Client: The target is a DUF7508 domain-containing protein from Nitrososphaerota, possibly just one domain of it.

Its sequence is: MSEEQQQQWSEWLDFDRAHVDSVPEAAGVYLMHASMKVMRIGGSDNVRKSLYELLADPCASKAKRFHYMLTQSHASVAEQLLQDYKEKHQGKLPACMEK

The starting 94-residue minibinder is: GFSEEEKKKIRKALKLIVELEKALEKGDKKKMTKIFKELAKIDEDLIIEAFGEAKKEKGISEEKLRNILMNMGKHYGGLSYARFIWNKIKKELQ

Which site does it cover?

Consultant: A patch around target W12, S35, M36 and R65. Binder helix 4 lies against M36, while helix 5 faces W12 and R65. All structures and binding outcomes here are computed, and would need confirming by experiment. Each round is compared with the parent sequence, meaning the best design so far.

Client: Is binding lost with A40S/F84Q?

Consultant: Yes, predicted binding declines sharply. In the parent sequence, A40 in helix 2 grazes target S35, and F84 in helix 5 rests on target W12 and R65. The variant cannot be placed reliably. Losing the aromatic ring is a plausible cause, but this round cannot separate the mutations. Neither is kept.

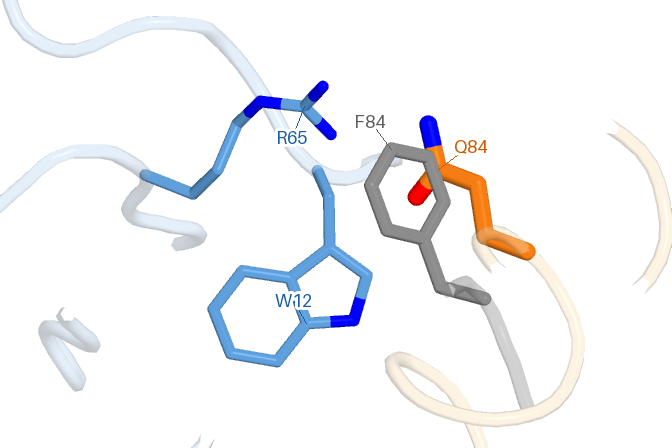
F84Q beside target W12 and R65, with the old side chain gray, the new one orange and target residues blue. Each close-up shows one of several predicted models, with close polar atoms joined by dashes; some don't hold up in repeat predictions, and the text doesn't count them.

Client: Summarise the binding consequence of T33R.

Consultant: Predicted binding is essentially unaltered. Neither threonine nor the longer, positively charged arginine makes a lasting target contact from this helix 2 position, and the parent sequence stays.

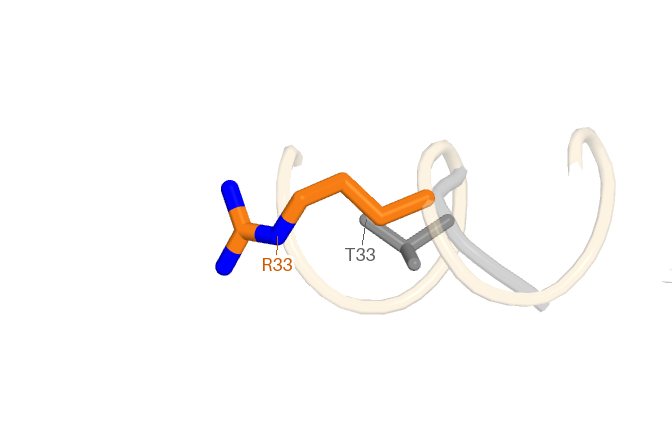
T33R, with no target residue near enough to draw.

Client: Judge Y81I: does binding drop?

Consultant: Yes, it is predicted to drop. Y81 in helix 5 lies against target W12, H33, M36 and R65, and hydrogen-bonds to R65. With isoleucine, the binding arrangement is uncertain. A branched aliphatic side chain probably cannot replace the flat ring and its hydroxyl, so tyrosine stays.

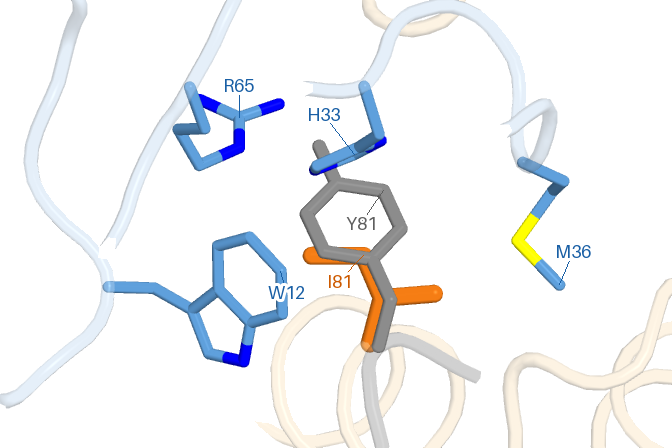
Y81I with target W12, H33, M36 and R65.

Client: Does D43Y/Y76N make the association less stable?

Consultant: Yes, the modelled association becomes less stable. Binder loop residue D43 forms a salt bridge with target K64, and Y76 in helix 4 leans on target M36 and K37. The variant has no dependable placement. Removing either the charge or the packing surface could be responsible, and both mutations are discarded.

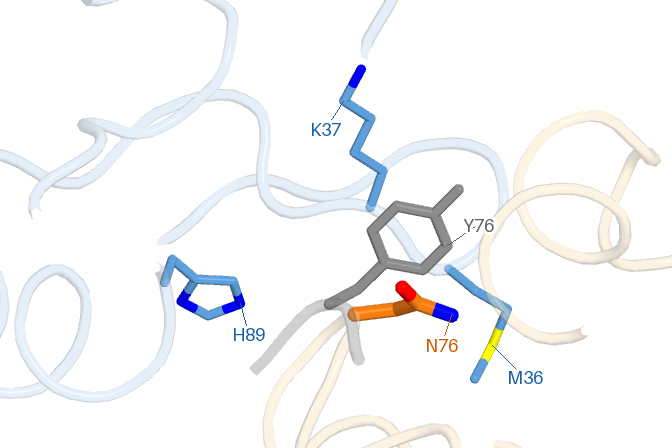
Y76N with target M36, K37 and H89.

Client: Classify G77M as affinity-enhancing, affinity-reducing or neutral.

Consultant: Strongly affinity-enhancing, by prediction. G77 in helix 4 offers a backbone hydrogen bond to target H89, whereas methionine packs against target M36. Its flexible, nonpolar side chain plausibly suits that greasy neighbour.

The binder also shifts. Its K37 gains a hydrogen bond to target Q90, its E44 a backbone hydrogen bond to target S35, and its I47 contact with target M36. Binder D43, M72 and H75 lose their respective links to target K64, M36 and H89. The benefit may therefore reflect the whole rearrangement. G77M joins the parent sequence.

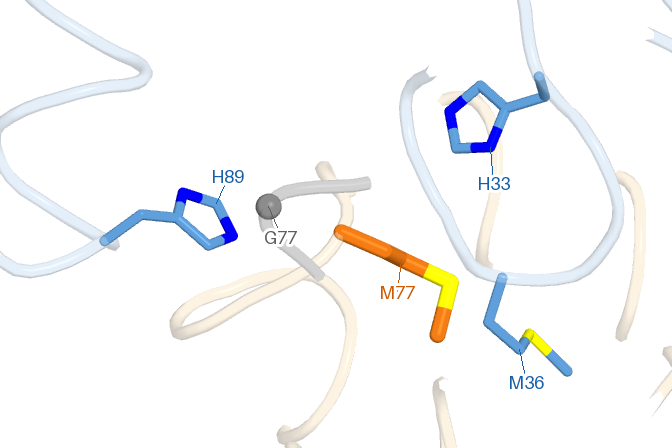
G77M with target H33, M36 and H89.

Client: Is binding lost with T33R/K41E?

Consultant: No, predicted binding improves. Neither original helix 2 residue holds a target contact. Now R33 hydrogen-bonds to the backbone of target K88, and E41 packs against target K37 and forms a salt bridge with it. Binder M72 also regains target M36. An acid should suit that lysine better than another positive charge does. However, T33R's neutral result predates the shift, so neither mutation earns sole credit. Both carry forward.

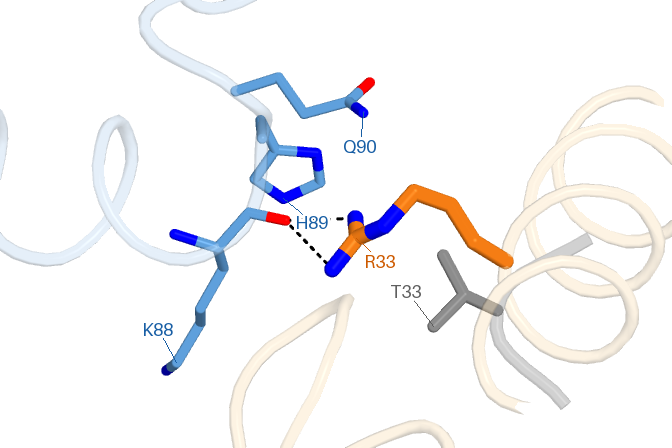
T33R with target K88, H89 and Q90.

Client: Summarise what K37Y/L69V does to binding.

Consultant: Computed binding is about the same. In binder helix 2, K37 sits near the like charge of target K92, while Y37 hydrogen-bonds to target H89. In helix 4, shortening L69 to valine removes a faint contact with target M36. Binder E41 also stops packing against target K37. Gains and losses may cancel, and the pair is not adopted.

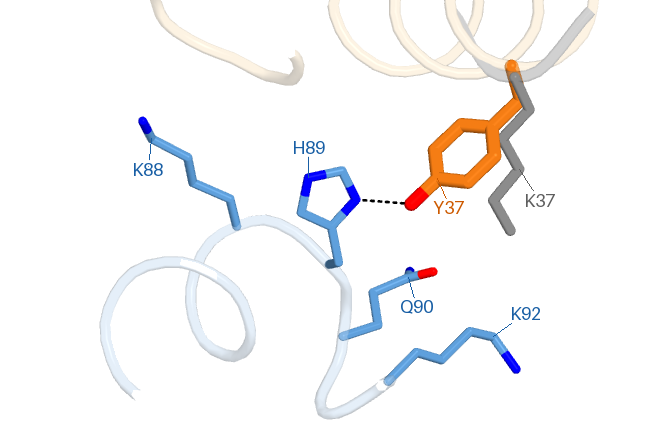
Binder K37Y with target K88, H89, Q90 and K92.

Client: Judge E62L/Y81E: does binding drop?

Consultant: Yes, it drops steeply in the prediction. Position 62 in helix 4 has no stable target contact either way. E81 keeps only target H33, giving up tyrosine's contacts with target W12 and R65. Binder A40 and I85 pick up target M36, apparently without compensating. The contacts point toward Y81E, although this pair cannot establish that. Neither is retained.

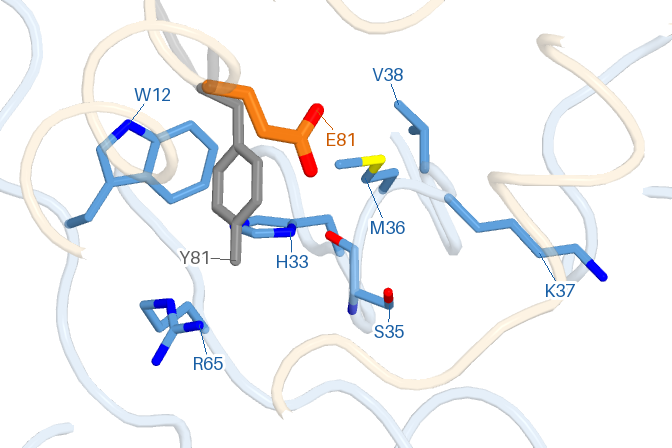
Y81E with target residues including W12, H33, M36 and R65.

Client: Does Y81Q make the association less stable?

Consultant: Yes, it is expected to be far less stable. Glutamine still touches target W12 and H33, and adds hydrogen bonds to H33 and the backbone of target S35. But tyrosine's packing and hydrogen bond with target R65 disappear. New polar bonds seem a poor exchange for a broad ring that reaches the arginine, so Y81 remains.

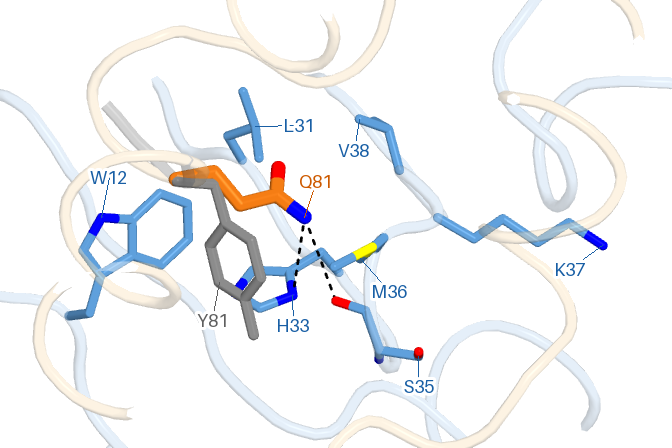
Y81Q with target residues including W12, H33 and S35.

Client: How would you classify F84N for affinity?

Consultant: Strongly affinity-reducing in the model, so it is rejected. Phenylalanine spans target W12 and R65, whereas the small, polar asparagine reaches only W12. Binder Y81 loses its hydrogen bond to R65 and engages target S35, while M77 gains a backbone hydrogen bond to target H33. The F84 ring may help hold the arginine where Y81 can meet it.

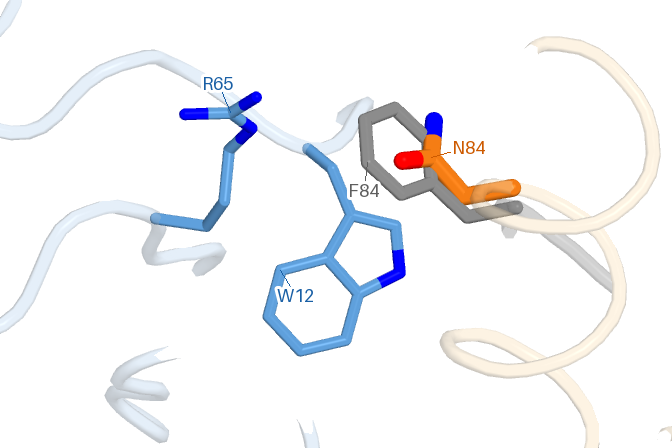
F84N with target W12 and R65.

Client: Is binding lost with S80T?

Consultant: Yes, computed binding declines. S80 in helix 5 hydrogen-bonds to target W12, but threonine only brushes W12 and target H67. Binder Y81 gains contacts with target S35, and R33 loses its bond to the target K88 backbone. Threonine still has a hydroxyl, so its extra methyl group may be disturbing the geometry. Serine stays.

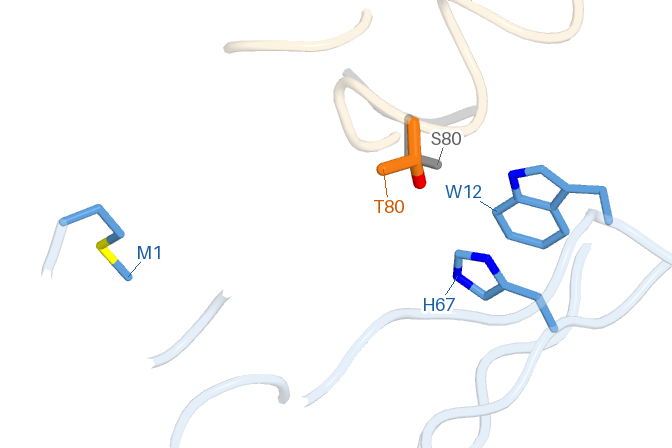
S80T with target M1, W12 and H67.

Client: Summarise the effect of K74D/F84Q on binding.

Consultant: Greatly reduced predicted binding. Position 74 in helix 4 only skims target K88 with either charge. Q84 retains target W12 but loses R65. As with F84N, binder Y81 trades its R65 hydrogen bond for target S35, and M77 bonds through backbone to target H33. Binder R33 also releases target K88. The resemblance suggests that the missing ring matters, though K74D may contribute. The parent sequence stands.

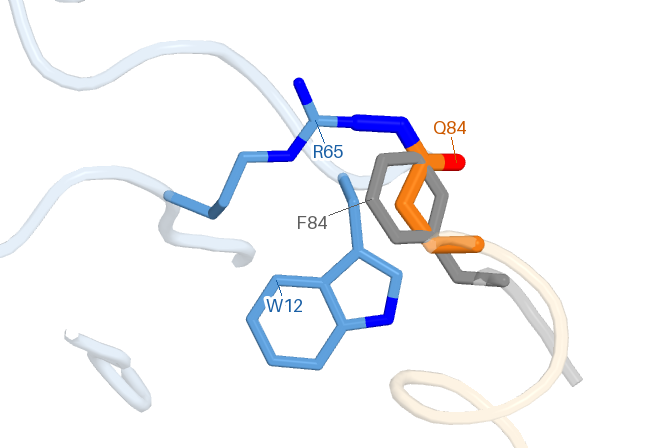
F84Q with target W12 and R65.

Client: Judge D43P: does binding drop?

Consultant: No, it holds steady in the prediction. This binder loop position lost its salt bridge with the G77M shift, and aspartate and proline alike just graze target S35. The loop seems to tolerate proline's restricted backbone, but without a gain, D43 stays.

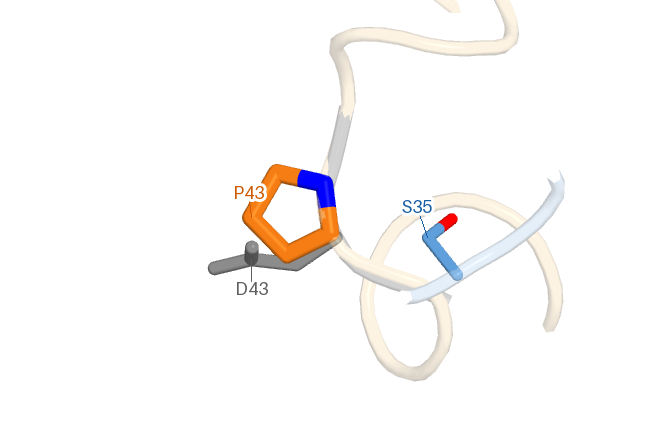
D43P beside target S35.

Client: Does Y81E alone make the association less stable?

Consultant: Yes, the modelled association is much less stable. Glutamate lies against target W12 and H33 but loses both the packing and the hydrogen bond with target R65. Despite their opposite charges, no salt bridge to that arginine appears. Y81E is thus enough for a large predicted loss without E62L, and is set aside.

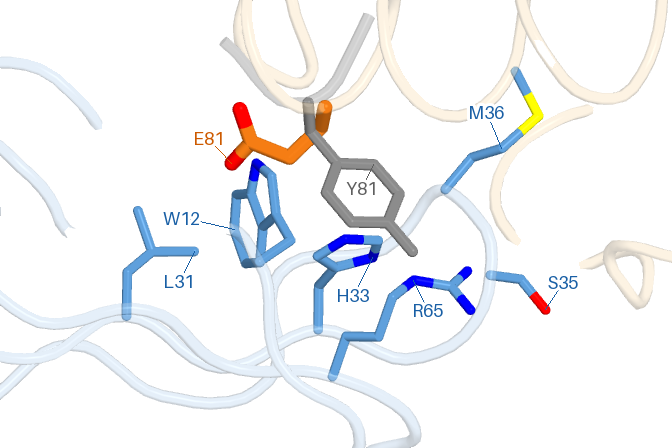
Y81E with target residues including W12, H33 and R65.

Client: Classify L20Y: enhancing, reducing or neutral?

Consultant: Affinity-enhancing, as computed. Neither residue at this helix 1 position makes a persistent target contact. Elsewhere, binder F36 gains packing against target M36, and M77 a backbone hydrogen bond to target H33. Binder E41 and Y76 lose packing against target K37 and H89, respectively. The larger ring might adjust how the binder's helices sit together, but the contacts do not clearly explain the gain. L20Y enters the parent sequence.

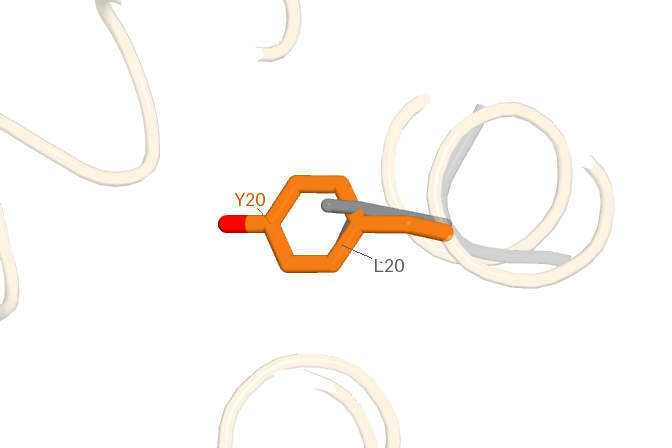
L20Y, with no target residue within drawing range.

Client: Is binding lost with H75L?

Consultant: No, it is predicted to be preserved. Histidine and leucine both make only glancing contact with target K88 from helix 4, so a more hydrophobic side chain probably has little to bury there. Binder M72 loses target M36 without evident cost. H75L is not carried forward.

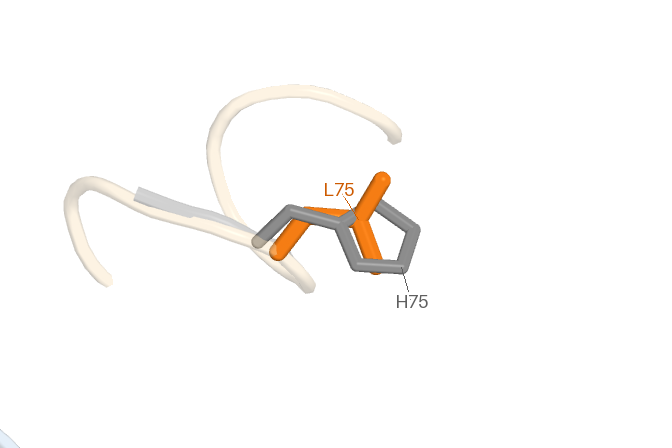
H75L, with no target residue close enough to show.

Client: Summarise the binding consequence of K37Y/A40E.

Consultant: Enhanced binding, according to the prediction. In helix 2, binder K37 has only marginal contact with target Q90, and A40 with target M36 and K37. Now Y37 both packs against and hydrogen-bonds to target H89, while E40 lies along target K37. Tyrosine offers the histidine a ring and a hydroxyl, and glutamate may suit the lysine's charge, although E40 shows no salt bridge. The earlier, neutral K37Y round involves a different partner mutation and parent sequence, so the credit cannot be divided. Both are kept.

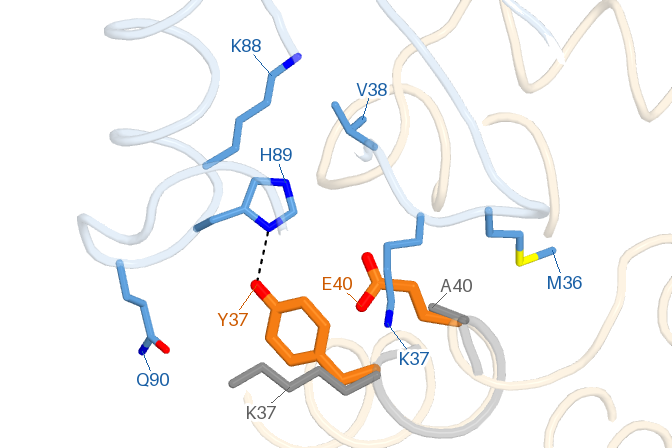
Binder K37Y/A40E with target residues including M36, K37, H89 and Q90.

Client: Which design ranks best overall?

Consultant: The one carrying L20Y/T33R/K37Y/A40E/K41E/G77M. It is predicted to bind far better than the start, and its interface is modelled with confidence.

Its sequence is: GFSEEEKKKIRKALKLIVEYEKALEKGDKKKMRKIFYELEEIDEDLIIEAFGEAKKEKGISEEKLRNILMNMGKHYMGLSYARFIWNKIKKELQ

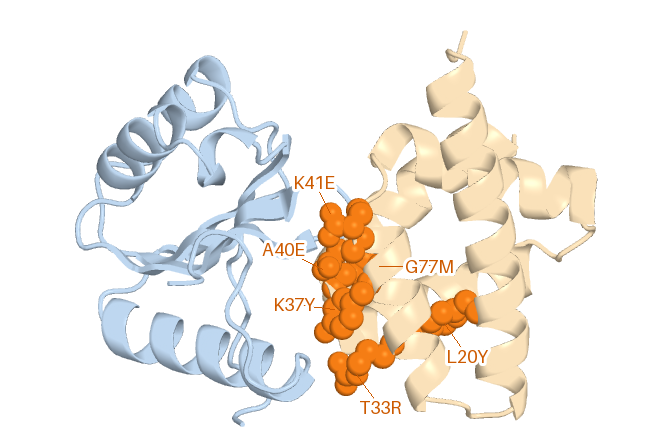
The whole final complex, with the target pale blue, the binder pale orange and side chains that differ from the start as orange spheres.

Client: What does this target want from a binder?

Consultant: The predictions favor aromatic side chains against target W12 and R65: tyrosine at binder position 81, which also meets target H33, and phenylalanine at 84. Beside them, a small serine at 80 supplies a hydrogen bond to W12. Around target M36 they favor nonpolar packing, especially methionine at binder position 77, accompanied by F36 and M72. Binder I42 and E44 make backbone hydrogen bonds to target S35, and E44 pairs with target R65, though no round tests those two positions.

Along binder helix 2, the favored residues arrive in pairs: R33 reaching the target K88 backbone with E41 pairing with target K37, and Y37 meeting target H89 with E40 against that same K37. Tyrosine at binder position 20 appears to help indirectly, while 43 and 75 tolerate the replacements tried.

The predictions argue against replacing binder Y81 with isoleucine, glutamine or glutamate, exchanging F84 for a polar amide, branching S80 to threonine, or combining D43Y with Y76N. Above all, they favor keeping both rings against target R65, since new hydrogen bonds nearby do not make up for losing either.